The target is a tetratricopeptide repeat protein from Actinomycetes.

Target sequence: MRMLGYDEAARDLDKDTLARRRRVLGEDHPHTLNTAAALVVSLVRLDDLERARDLGEDTLFRRRRVLGDDHGRTLDSANNLVVVLHMLGEDRLADQWLEWIKERRH

Starting minibinder sequence: DKVEKFFEKLAERIEKEAEQSKNPDFAEELREAASTLELFLLLYRRLRKKNGKSGGGSDKRERYLISIMKLTIKYYMEELKENEREEEEERRQ

Here is the predicted structure of the unmutated complex.
């Protein structure tokens, strides 16, 4: 059983860091997007899957624009979204993203 | 469970490499890779609990997820090796 106090503290730290990096570095900066990706994981640990999906989709589409569809960090965000969508029961959409990933990783 | 242990050990190795890296950008990339593996592991454990039995209840989705985890891992291992070569070349200058 995970310790909810530590998970909530990690989520809150990631949220604060994300807000600061958005302000200082910009929403599309690679370090800002790295923090956003970490927050997605924190939200999944807390079973906050709707917010995890929203942030995950935003992070994925920003990484696609900034880094390109074939970039490893873009594909990581797509992998994260696949997991979140499966957890939400959105299996068909998750499988569509999974095929998208497979076409770009050899 | 061999699959679970394999991914747990890989995540630990990646986190250790992130702690030891002198390249802060690469260290952040490695920490994200470990986090991505954690997400796969959480989903894998959930699917295993649903099936409850080995051999008789193997889920097509579980095998599909494992194949994607393997592809993701192959990519990270290649990135890690490439970064090690780049760091070695910089030291030799």
């Amino acid at each position: 059983m995970r310790m909810l106090g530590y998970d909530e503290a990690a989520r809150d730290l990631d949220k604060d860091t994300l807000a600061r990096r958005r302000r200082v570095l910009g929403e599309d900066h690679p370090h800002t997007l790295n923090t956003a990706a970490a927050l997605v994981v924190s939200l999944v640990r807390l079973d906050d899957l709707e917010r995890a999906r929203d942030l995950g989709e935003d992070t994925l589409f920003r990484r696609r624009r900034v880094l390109g569809d074939d970039h490893g960090r873009t594909l990581d965000s797509a992998n994260n979204l696949v997991v979140v969508l499966h957890m939400l029961g959105e299996d068909r959409l998750a499988d569509q993203w999974l095929e998208w990933i497979k076409e770009r990783r050899h | 469970d061999k699959v679970e242990k394999f991914f747990e050990k890989l995540a630990e190795r990646i986190e250790k490499e992130a702690e030891q890296s002198k390249n802060p950008d690469f260290a952040e990339e490695l920490r994200e890779a470990a986090s991505t593996l954690e997400l796969f592991l959480l989903l894998y454990r959930r699917l295993r609990k649903k099936n409850g039995k080995s051999g008789g209840g193997s889920d097509k989705r579980e095998r599909y997820l494992i194949s994607i985890m393997k592809l993701t891992i192959k990519y990270y291992m290649e990135e890690l090796k490439e970064n090690e070569r780049e760091e070695e070349e910089e030291r030799r200058q």

Every structure and outcome here reflects a prediction model's view of the interface, not a laboratory measurement.

## Mutant 1

T36S/L42F/S67E leaves the design a stronger predicted binder. In binder helix 2, S36 keeps threonine's hydrogen bond to target N80 and adds one to D76, while F42 rests against target R45, where leucine only grazed V44 and M87. In helix 3, E67 gives a previously idle position contact with target L98 and a salt bridge to K102. No swap can be credited alone, and all three enter the template, the best design so far, on which each next mutant is built.

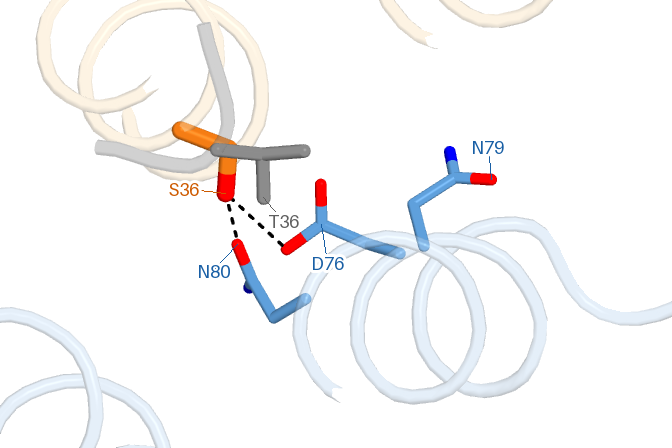
Binder swap T36S (old side chain gray, new orange) with target D76, N79 and N80 (blue). Only one of the repeated predictions is pictured each time, with dashes for its possible hydrogen bonds; the text follows the consensus of the predictions, so the two can differ.

## Mutant 2

With S35L/L39I/K74Q on the binder, predicted binding is far below the template's. Binder L39 had packed against target V41 and V44, while S35 and K74 were marginal. Branched isoleucine may fit that hydrophobic patch poorly, but the mutant cannot be placed reliably, so the cause is unresolved.

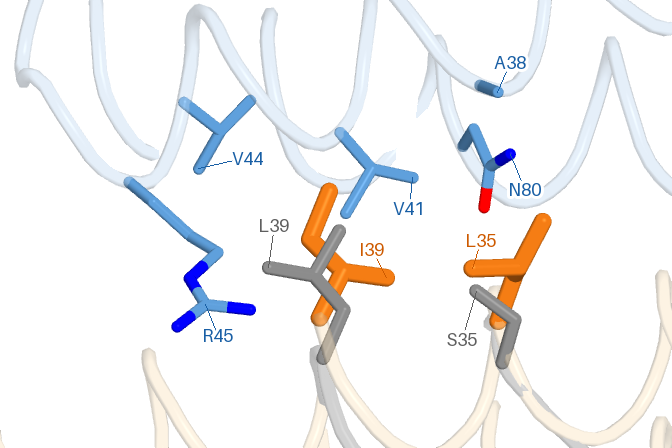
L39I and S35L with target A38, V41, V44, R45 and N80.

## Mutant 3

Per the model, binding after F40L/L43M/T72A moves sharply downward. Binder F40 covered target N79, N80 and V83, whereas L40 only brushes V83. M43 trades target V44 for V83 and H86, retaining M87. A72 lacks the hydroxyl that hydrogen-bonded to target N79. Either lost packing or the lost bond could matter.

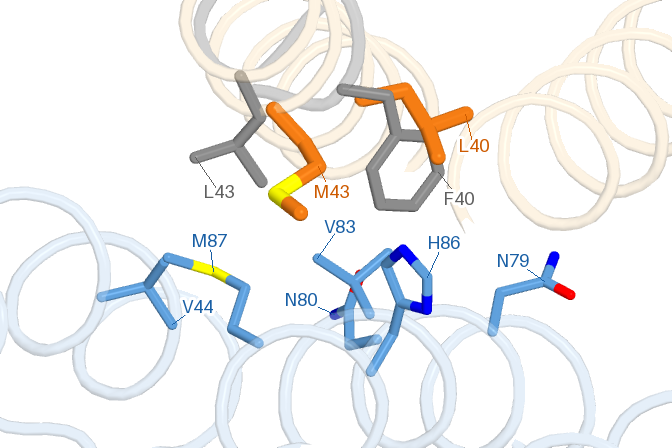
L43M and F40L with target V44, N79, N80, V83, H86 and M87.

## Mutant 4

If the binder undergoes F40S/R61K/Y64V, its complex is expected to form about as readily as the template's. Binder S40 gives up most of phenylalanine's packing, and K61 loses a backbone hydrogen bond with target H86. V64 retains only H86 from tyrosine's broad footprint, which included a hydrogen bond to target D95. A new salt bridge from binder R46 to target D47 may compensate, though the contacts hardly explain such tolerance. The swaps are not kept.

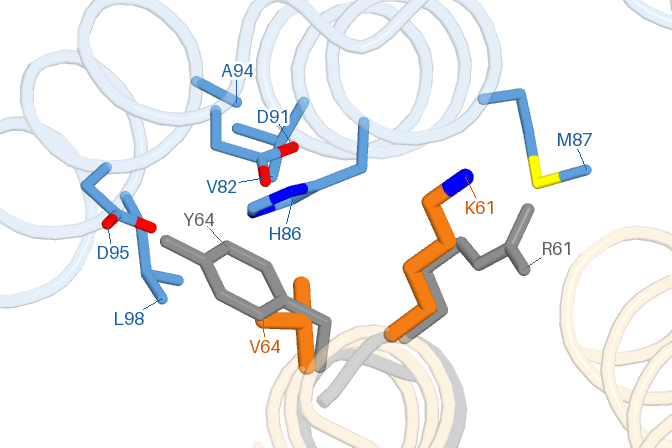
Y64V and R61K with target V82, H86, M87, D95 and L98.

## Mutant 5

The E28Y mutant is predicted to associate far less readily than the template. Binder E28 only skimmed target R73, whereas tyrosine lies against R73 and N34 and hydrogen-bonds to the latter. Elsewhere, binder Y64 loses target A94. Removing a negative charge near R73 may cost more than the added contacts return.

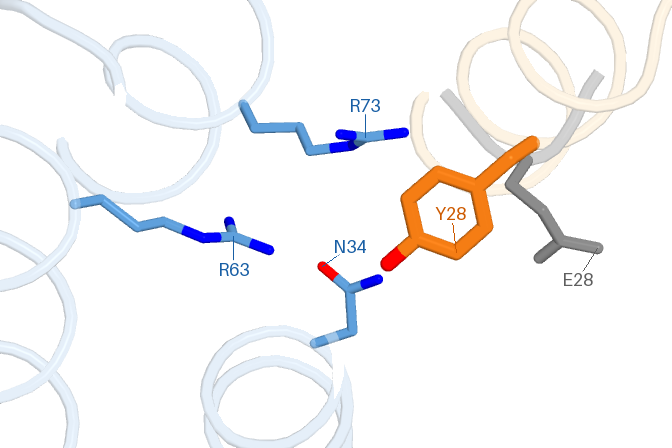
E28Y with target N34, R63 and R73.

## Mutant 6

E32D/R46H/Y64A yields a binder modelled to grip the target far less firmly. Binder E32 formed salt bridges with target R63 and R73, but the shorter aspartate reaches only R63 and remains near the like-charged D76. H46 loses a faint contact with target D47, and A64 sheds nearly all of tyrosine's interactions. Shorter reach at both 32 and 64 plausibly contributes.

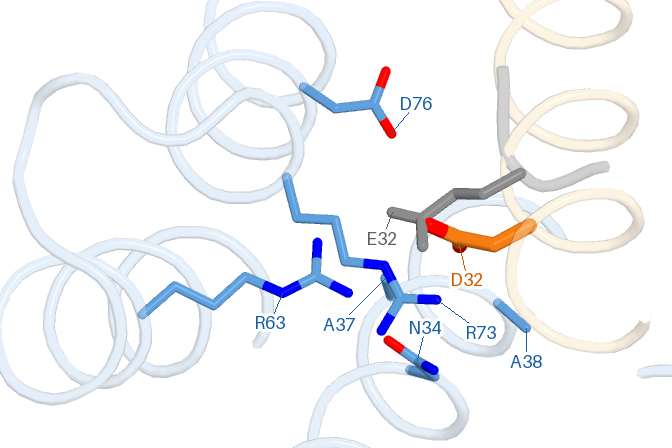
E32D with target N34, R63, R73 and D76.

## Mutant 7

I68L leaves the design about as good a predicted binder as the template. Leucine meets the same target residues as isoleucine, N79, V82 and V83, suggesting that this site accepts either shape of aliphatic side chain. The template retains I68.

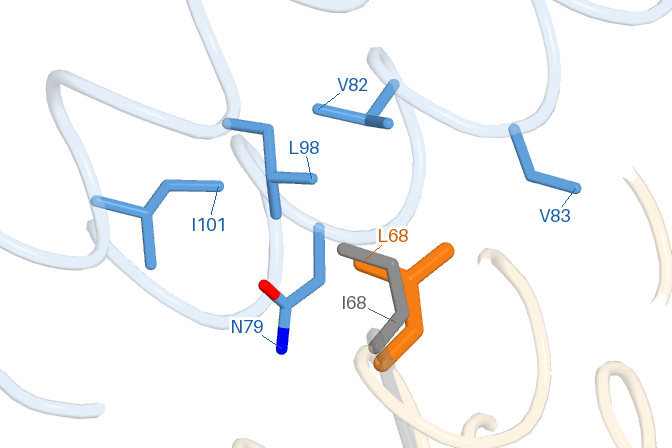
I68L with target N79, V82, V83, L98 and I101.

## Mutant 8

With R61I on the binder, computed binding is steeply down against the template. Arginine lay against target H86 and made a backbone hydrogen bond with it, while isoleucine scarcely reaches it. Binder S36 also loses its bonds to target D76 and N80. Since lysine was tolerated in mutant 4, a long, positively charged side chain may matter more than the H86 bond itself.

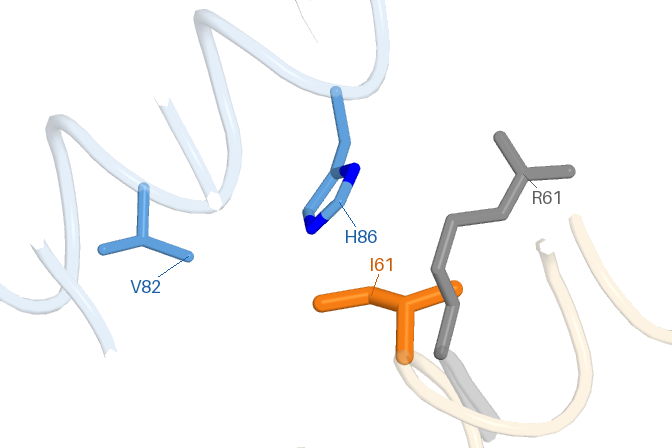
R61I with target V82 and H86, the old binder laid onto the new pose.

## Mutant 9

Modelled binding after R46Y/L71I falls far below the template's. Binder R46 had been in light contact with target D47, and L71 lay against target K102. The swaps remove a complementary charge and reshape a packing residue, but no dependable arrangement of the complex emerges to show which matters.

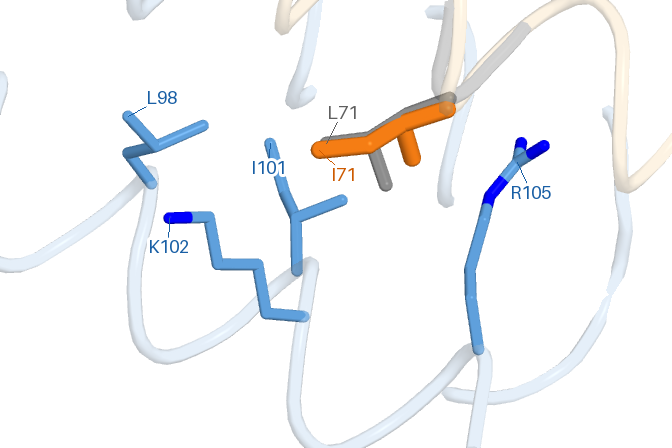
L71I with target L98, I101, K102 and R105, the mutant laid onto the template's pose.

## Mutant 10

If the binder undergoes E67G/Y76W, its complex is predicted to form far less readily. Glycine removes the salt bridge to target K102 and the packing against L98 and K102, and may loosen binder helix 3. Neither aromatic residue at binder position 76 makes a steady contact. The binder shifts on the target, and its S36 loses the bond to target D76.

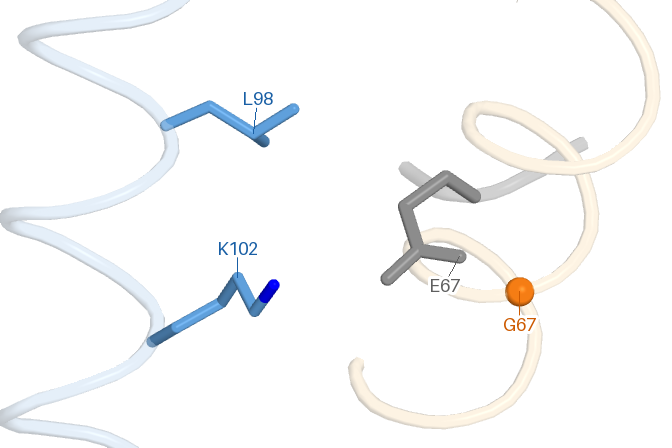
E67G with target L98 and K102.

## Mutant 11

The G56P mutant is computed to associate more readily than the template. This binder loop position has no lasting target contact before or after, although binder Y75 gains contact with target I101. Proline restricts the backbone, so it may help by steadying the link between helices 2 and 3. G56P joins the template.

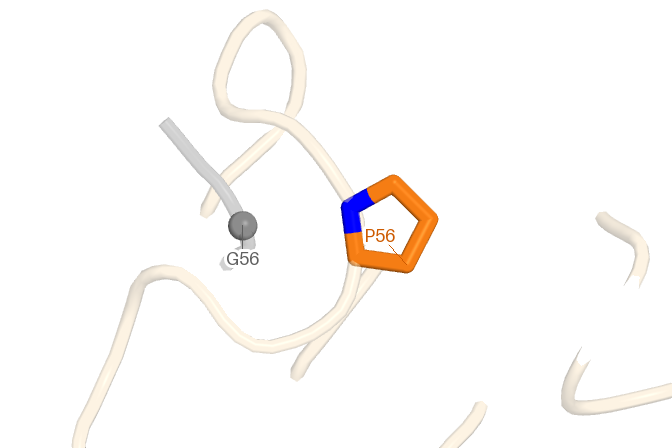
G56P, the old binder laid onto the new pose, with no target residue close enough to draw.

## Mutant 12

V3T/L43A yields a binder with a far weaker predicted grip. Binder position 3, in helix 1, stays off the interface. L43 spanned target V44 and M87, but alanine retains only M87, and binder D25 and E32 lose their salt bridges to target R73. An underfilled hydrophobic patch is the likelier cause.

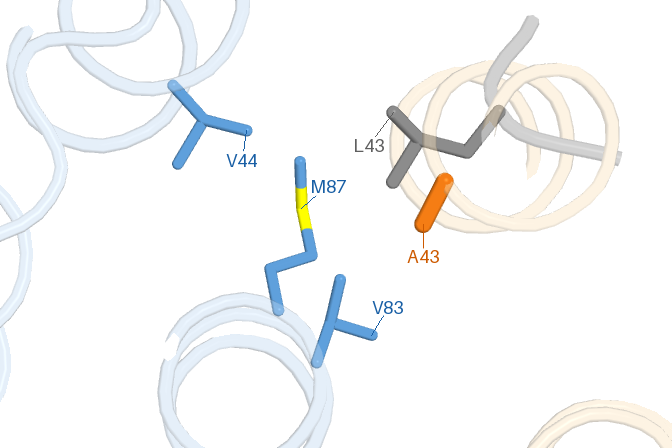
L43A with target V44, V83 and M87.

## Mutant 13

R46K/T72G leaves the design a much weaker binder in the prediction. Binder K46 keeps the charge but loses arginine's slight contacts with target D47 and M87. G72 drops the hydrogen bond to target N79, as alanine did in mutant 3, which suggests a role for the threonine hydroxyl.

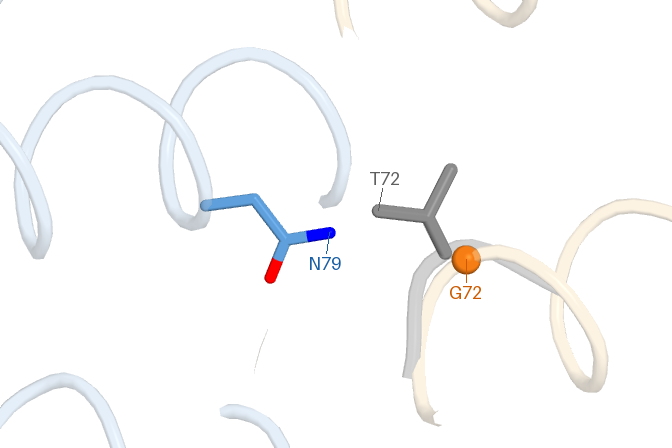
T72G with target N79.

## Mutant 14

With S35E/G55D/T72G on the binder, expected binding is sharply down. In the template, binder S35 grazes target V41, loop residue G55 has no steady partner, and T72 bonds to target N79. Glycine cannot supply that side-chain bond, but the mutant's placement is too uncertain to apportion the loss.

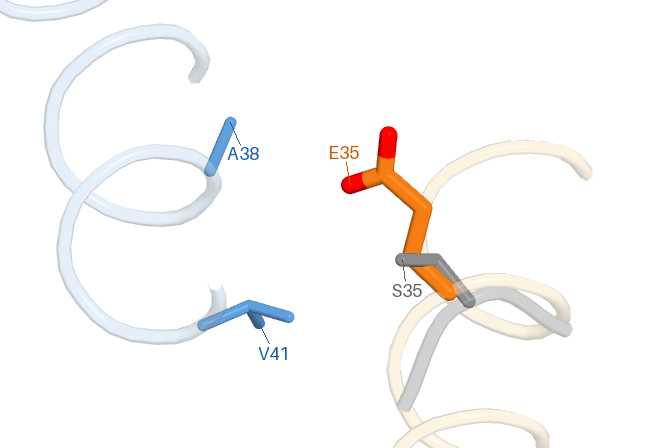
S35E with target A38 and V41.

## Mutant 15

Per the model, binding after F40S/T72G moves steeply downward. Binder S40 keeps only a trace of phenylalanine's packing, at target V83, and G72 forfeits the bond to target N79. Binder Y75 also disengages from target I101. Because F40S was tolerated in mutant 4, albeit with different partners, T72G is the stronger suspect.

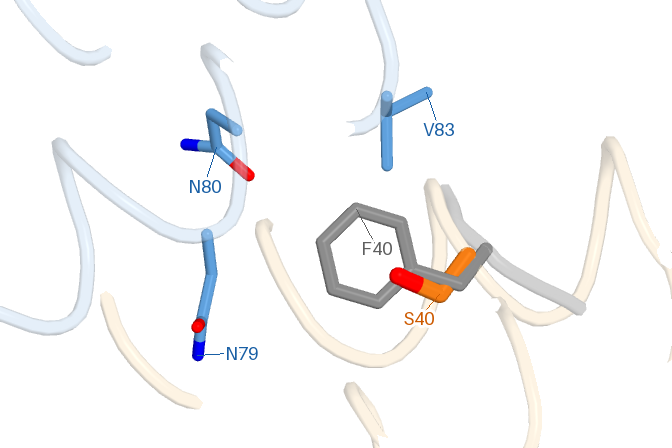
F40S with target N79, N80 and V83.

## Mutant 16

If the binder undergoes V3T/S35E, its complex is expected to form more readily. Neither new residue contacts the target steadily, and serine's light touch on target V41 disappears. Binder Y75 moves from target I101 to G72, hydrogen-bonding to its backbone, and binder E29 also meets G72. The benefit appears indirect and cannot be assigned to either swap. Both enter the template, and their success points to the accompanying swaps as the problem in mutants 12 and 14.

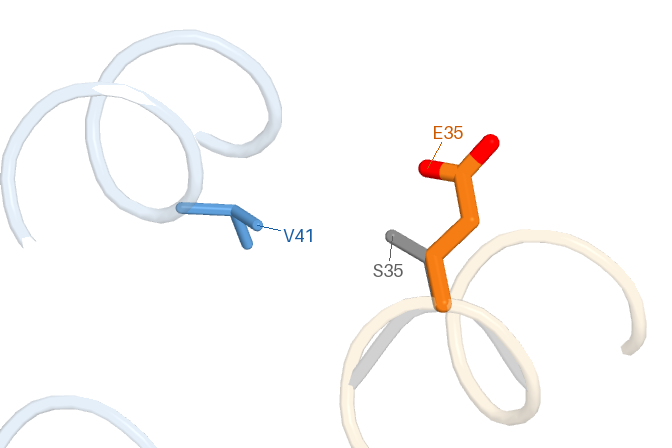
S35E with target V41.

## Mutant 17

The I68L/L71V/T72G mutant is predicted to associate far less readily than the template. Binder L68 keeps target N79, V82 and V83 but loses L98. The smaller V71 gives up packing against target K102 and a backbone hydrogen bond with R105, and G72 again lacks the bond to target N79. As I68L alone was about neutral, the other two swaps are more likely responsible.

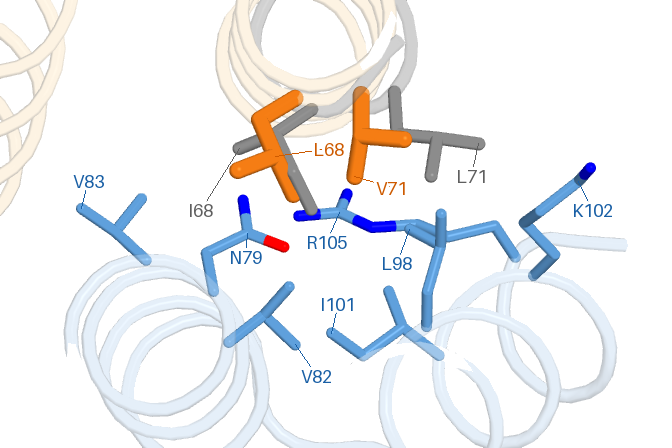
I68L and L71V with target N79, V82, V83, L98, K102 and R105.

## Mutant 18

D25E/T72G/E78K yields a binder modelled to hold the target far less firmly. Binder D25 made a salt bridge and a backbone hydrogen bond with target R73, which E25 hardly meets despite its equal charge. G72 loses the bond to target N79, and binder position 78 stays off the interface. Both polar losses may contribute.

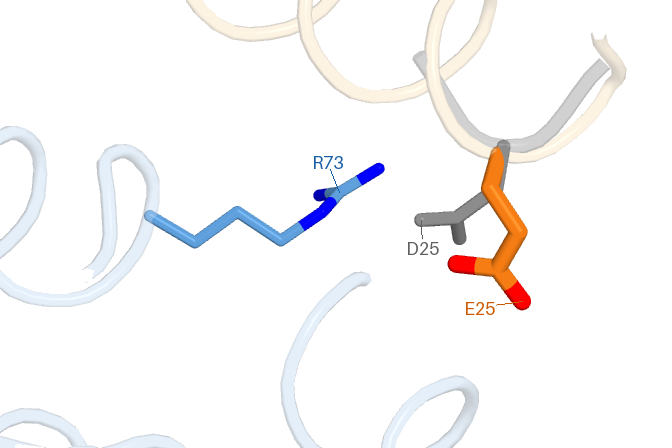
D25E with target R73.

## Final design

The best design is mutant 16, carrying V3T/S35E/T36S/L42F/G56P/S67E. Its interface is confidently modelled, and its predicted binding is far better than the starting design's.

Final sequence: DKTEKFFEKLAERIEKEAEQSKNPDFAEELREAAESLELFLFLYRRLRKKNGKSGPGSDKRERYLIEIMKLTIKYYMEELKENEREEEEERRQ

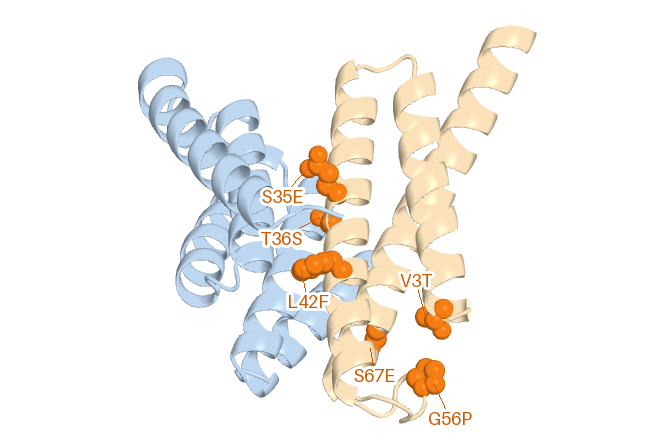
The final complex, with the target pale blue, the binder pale orange and side chains that differ from the start as orange spheres.

## What the target wants

The predictions favor a hydrophobic center on binder helices 2 and 3, flanked by complementary charges. Binder L39 and L43 together cover target V41, V44 and M87, while isoleucine or leucine at 68 meets target V82 and V83. Small hydroxyl residues suit the polar sites alongside, with binder S36 bonding to target D76 and N80, and binder T72 to target N79.

At one end, acidic binder D25 and E32 engage target R73, with E32 also reaching R63. Along helix 3, binder E67 and L71 meet target K102, binder Y75 lies against target G72, L75 and R105, and a long basic residue at 61 appears to suit the region around target H86. Away from the interface, proline is favored at loop position 56.

The predictions most directly disfavor E28Y and R61I. Every mutant replacing T72 also fares far worse, although none isolates that swap. Binder F40 and Y64 pack broadly yet tolerate smaller residues in one combination, so their size is not clearly essential. On the evidence of combined swaps, shortening binder E32, L43, E67 or L71 is best avoided.